# Redesigning a minibinder against Gaiavirus homoendonuclease

The target is the homoendonuclease from Gaiavirus: MSGLSERGQSGPLAKDEPRGSQKETRDTKLWAKYKLTPEAYEKLLDKQGGGCAICGSKSSQSKGRDYLFVDHDHSCCPGAKSCGKCIRALLCHPCNMLIGHAWEDIKILQSAIDYLSEYAKQ

The starting minibinder is: QSFEEYLYDDEFRSLMSYAFDMAYHIYKRNGKFDAKRFLNLVDRIAQYADDVDDESLKEILKFGADFYKELGDKELYEAVKKLLEEL

All structures and effects of sequence changes here are inferred from computer predictions, not measured.

## L15M, A19G and N40S

The binder's L15 rests on the target's H93 and M97, A19 grazes H101, and N40 hydrogen-bonds to H74. Through these three replacements, predicted affinity rises, and the mutant becomes the running best. M15 keeps the H93 contact and G19 still grazes H101. The shorter S40 stays against H74 but hydrogen-bonds to the target's E104, perhaps a better-placed partner.

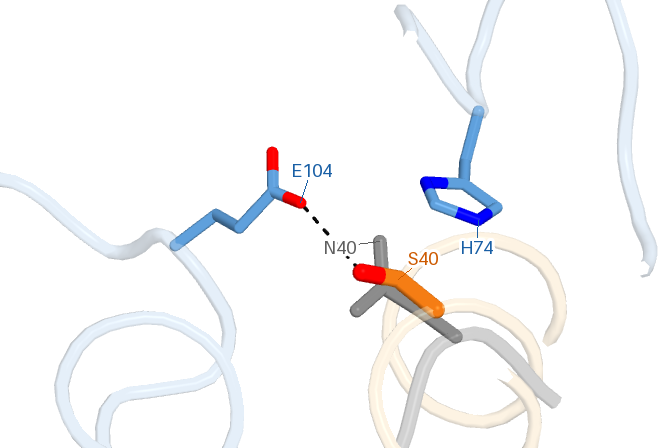
N40S beside the target's H74 and E104, with the old side chain gray, the new one orange and target residues blue. Dashes in these pictures mark polar contacts in a single prediction; some don't hold up in repeat predictions, and the text doesn't count them.

## Y18S and Y27M

The binder's Y18 has no stable partner, and Y27 only brushes the target's W103. In this mutant, the modelled interaction is strengthened, so both replacements are kept. S18 makes no steady contact either, but M27 settles against W103. Flexible methionine may fit the broad indole ring better than tyrosine does.

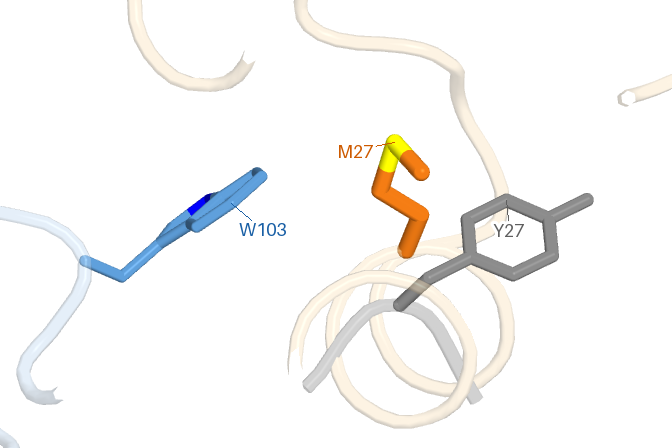
Y27M beside the target's W103.

## A23G and F38M

The binder's A23 and F38 both lie against the target's W103. Following their replacement, predicted binding is greatly enhanced, giving a new running best. M38 holds the contact while G23 nearly loses it. The backbones of binder M15 and G19 now hydrogen-bond to target H101 and W103, respectively, and S18 reaches H101. Less bulk plausibly lets helix 2 sit closer.

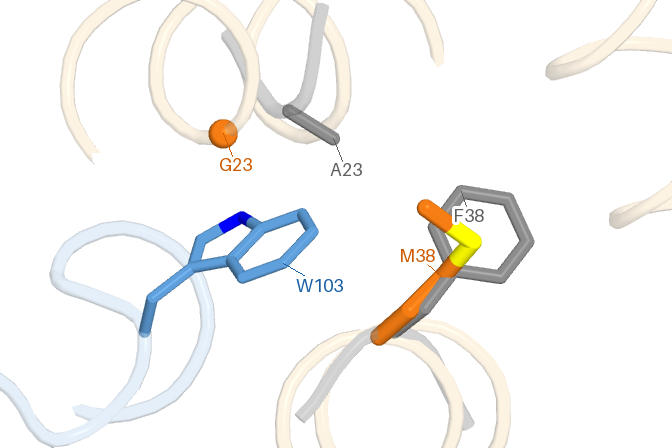
F38M and A23G around the target's W103.

## M15Y and R37K

The binder's M15 touches the target's H93 and M97, while R37 lies against W103 and E104 and hydrogen-bonds to the W103 backbone. The mutant is predicted to bind less strongly than the running best and is dropped. Y15 trades H93 for more contact with H101, and K37 lacks the hydrogen bond, possibly because lysine offers fewer bonding geometries than arginine.

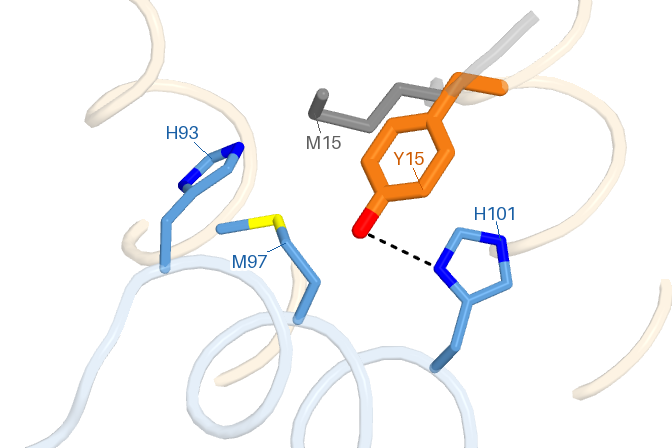
M15Y with the target's H93, M97 and H101.

## M38L, Q47Y and D50Y

The binder's M38 touches the target's W103, and D50 forms salt bridges with K29 and R65. Binder Q47 hydrogen-bonds to target Y34, N96 and the V70 backbone. Checked in silico, the mutant looks like a major downgrade and is discarded. L38 still meets W103, but both tyrosines lean on R65 without those polar bonds. Losing the glutamine's network is one plausible cause.

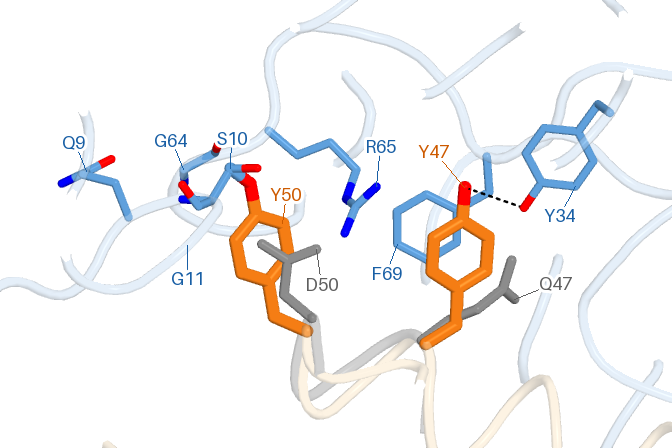
Q47Y and D50Y near the target's Y34, R65 and F69.

## S18A, D34E and I45L

The binder's S18 contacts the target's H101, D34 skims W103, and I45 sits on M97. These replacements likely leave complex formation about unchanged, and the running best stays. A18 eases away from H101, E34 reaches W103, and L45 keeps M97. Such conservative changes may each matter little, or may cancel.

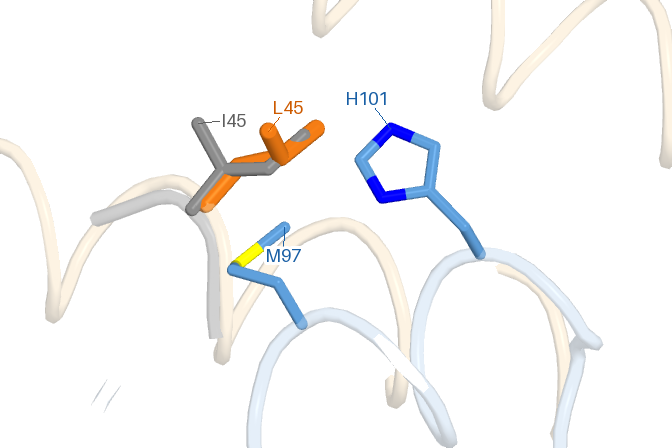
I45L beside the target's M97 and H101.

## M15W, M27S and R44G

The binder's M15 touches the target's H93 and M97, and M27 touches W103. Binder R44 forms salt bridges with target D71 and E104 and hydrogen-bonds to N96. With these replacements, predicted affinity falls sharply, and none is kept. W15 retains its partners, but S27 loses W103 and G44 has no side chain to offer the two acids. Either loss could be costly.

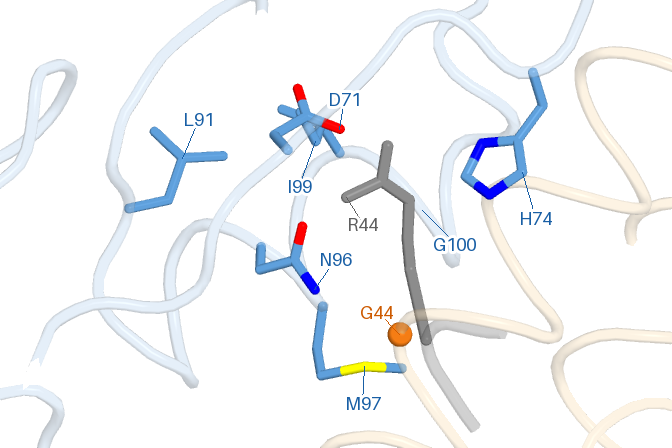
R44G near the target's D71, N96 and I99.

## M38L and L41W

The binder's M38 and L41 both touch the target's W103, and L41 also meets H101. In this mutant, the modelled interaction is much weakened, so it is set aside. Both new residues keep W103, but W41 shifts toward G100, and binder M15 loses its backbone bond to H101. The large ring may push helix 2 away.

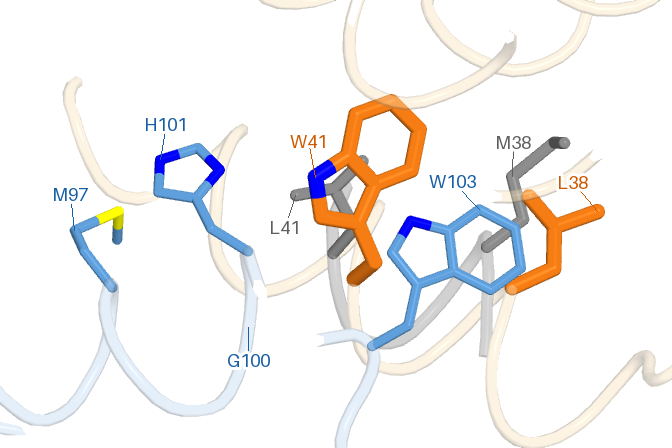
L41W and M38L near the target's G100, H101 and W103.

## D43S and Q47Y

The binder's D43 hydrogen-bonds to the target's H74 and touches G79 and A80, while Q47 makes its three hydrogen bonds. Following these replacements, predicted binding is greatly reduced, and the running best stands. S43 keeps only the H74 bond. Y47 gains a backbone bond to R65 but again loses the original network, suggesting that a phenol substitutes poorly for glutamine's amide.

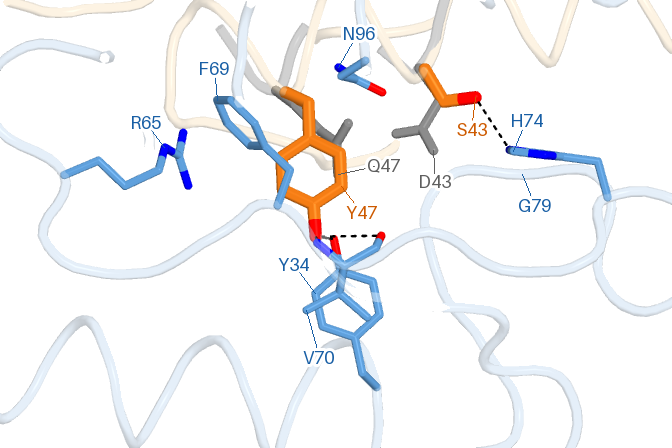
Q47Y and D43S with the target's Y34, R65, F69 and H74.

## I26Y, R37V and L41Y

The binder's I26, R37 and L41 surround the target's W103 and also reach I108, E104 and H101, respectively. The mutant is expected to bind less strongly than the running best and is not kept. All three positions retain W103 but lose those second partners, and V37 cannot make arginine's hydrogen bond. As with W41, binder M15 loses its bond to H101, hinting that a ring at position 41 crowds the site.

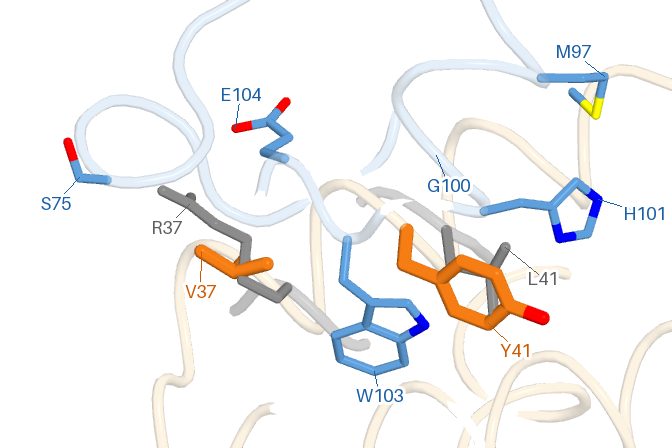
L41Y and R37V near the target's G100, H101, W103 and E104.

## D34Y, R37M and M38Y

The binder's D34 skims the target's W103, M38 rests on it, and R37 bonds to its backbone. In silico, this mutant looks like a large step down and is dropped. The packing at these positions survives, but M37 lacks the hydrogen bond and the positive charge beside target E104. Y38 also restores aromatic bulk, which may hinder a close fit.

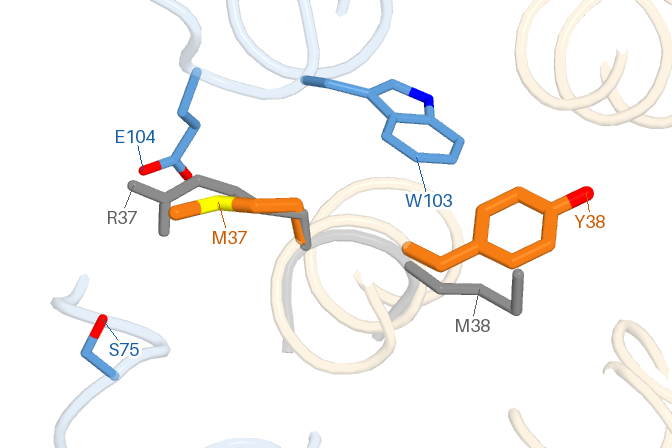
R37M and M38Y beside the target's S75, W103 and E104.

## K36L, D50G and K62R

The binder's K36 hydrogen-bonds to the target's S75 backbone, D50 pairs with K29 and R65, and K62 has no steady partner. These replacements likely favor complex formation, and the mutant becomes the running best. L36 lies against S75 and P78, where proline offers a nonpolar surface that should suit leucine. R62 makes no steady contact, and G50 gives up both salt bridges, so these appear dispensable.

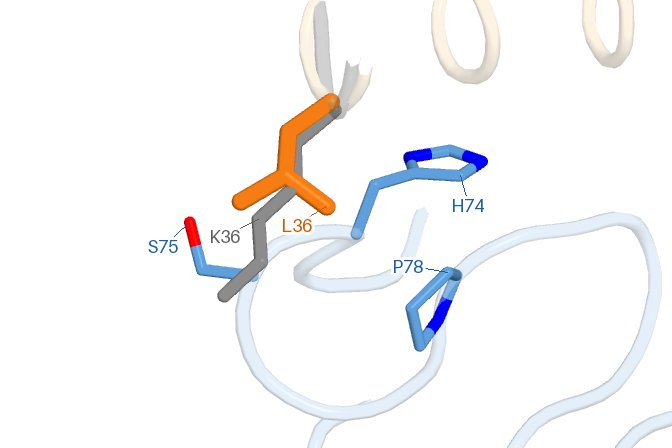
K36L beside the target's H74, S75 and P78.

## M15Y and L36K

The binder's M15 sits on the target's H93 and M97, and L36 on S75 and P78. Through these replacements, computed affinity falls, and neither is retained. K36 regains the S75 backbone bond but leaves P78, consistent with leucine suiting that loop. Y15 adds contacts, including a hydrogen bond to H93, yet binder S18 loses H101. More contacts need not mean a better fit.

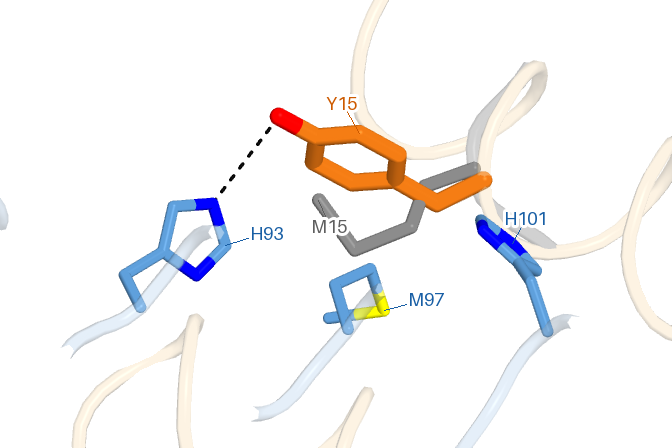
M15Y among the target's H93, M97 and H101.

## G19F and Q47Y

The binder's G19 makes a backbone hydrogen bond to the target's W103, and Q47 bonds to Y34, V70 and N96. In this mutant, the predicted interaction is far weaker, so the running best remains. F19 keeps its bond and touches M97, G100 and H101, but seems to displace binder M15 and S18. Y47 finds new bonds to R65, Y67 and F69 at the expense of the original three.

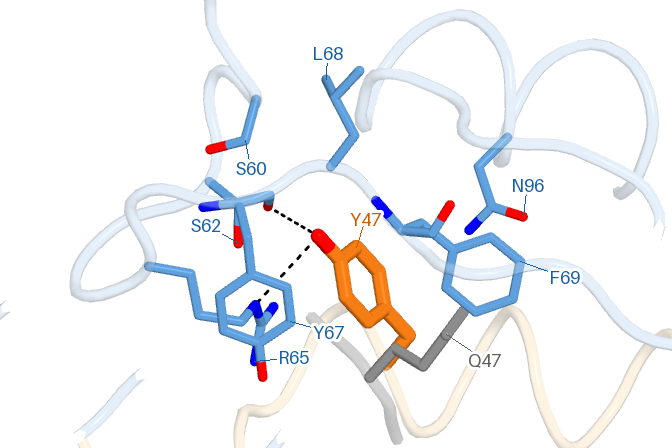
Q47Y near the target's R65, Y67, F69 and N96.

## L39M, Q47H and L57S

The binder's L39 brushes the target's H74, P78 and G79, L57 touches G79, and Q47 holds its usual network. Following these replacements, modelled binding drops steeply, and the mutant is discarded. M39 remains marginal and S57 loses contact. H47 keeps the Y34 bond but misses N96 and V70, suggesting that even a polar ring cannot match glutamine's reach.

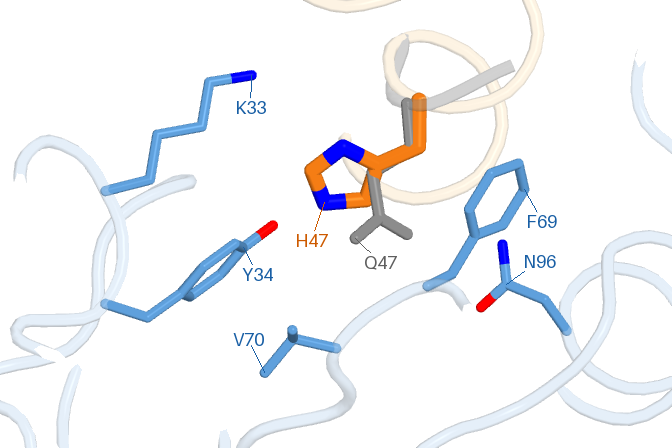
Q47H with the target's Y34, F69, V70 and N96.

## M15I and D51Q

The binder's M15 lies on the target's H93 and M97, while D51 has no stable partner. The mutant is predicted to bind far less strongly than the running best and is not adopted. Q51 finds no partner either. I15 keeps the backbone bond to H101 but loses both packing contacts, perhaps because branched isoleucine is too short. Binder Q47 also loses its bonds to target Y34 and V70.

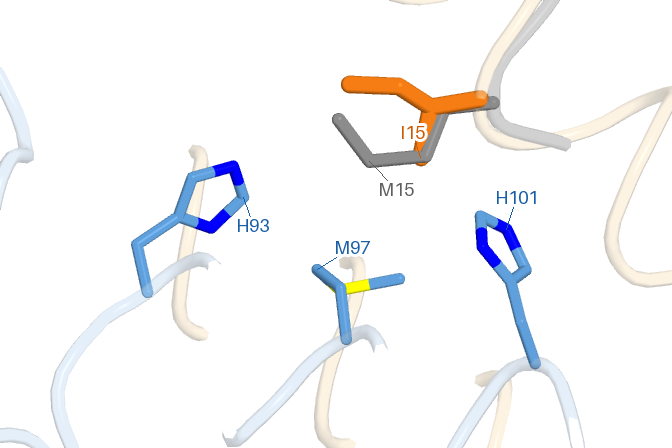
M15I near the target's H93, M97 and H101.

## What this target wants from a binder

The best design carries L15M, Y18S, A19G, A23G, Y27M, K36L, F38M, N40S, D50G and K62R. It is predicted to bind far better than the start, with a confidently modelled interface.

Its sequence is: QSFEEYLYDDEFRSMMSSGFDMGYHIMKRNGKFDALRMLSLVDRIAQYAGDVDDESLKEILRFGADFYKELGDKELYEAVKKLLEEL

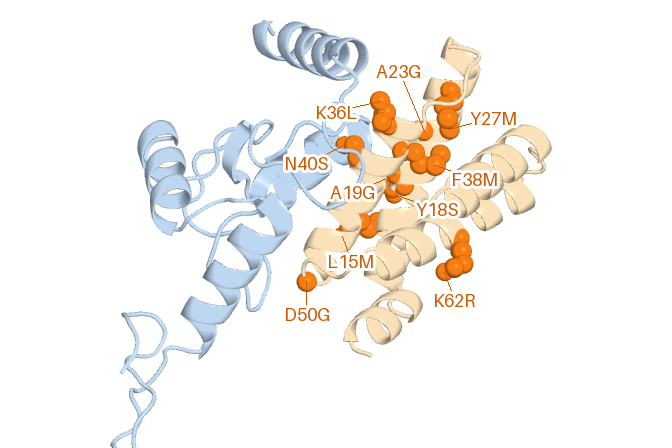
The final complex, with the target pale blue, the binder pale orange and side chains that differ from the start as orange spheres.

Every mutant combines replacements, so preferences at single positions remain inferences. The predictions favor surrounding the target's W103 with nonaromatic, hydrophobic binder residues: M22, I26, M27, M38 and L41. They favor small residues at binder positions 18, 19 and 23, apparently letting helix 2 approach target H101 and W103. Binder M15 suits target H93 and M97, and L36 suits P78.

On the polar side, the predictions favor binder R37 and S40 near target E104, D43 at H74, and R44 between D71 and E104. They also favor binder Q47 linking target Y34, V70 and N96, since every mutant replacing it fares far worse.

They disfavor aromatic rings at binder positions 15, 19, 38, 41 and 47, isoleucine at 15, and the loss of either arginine at 37 or 44.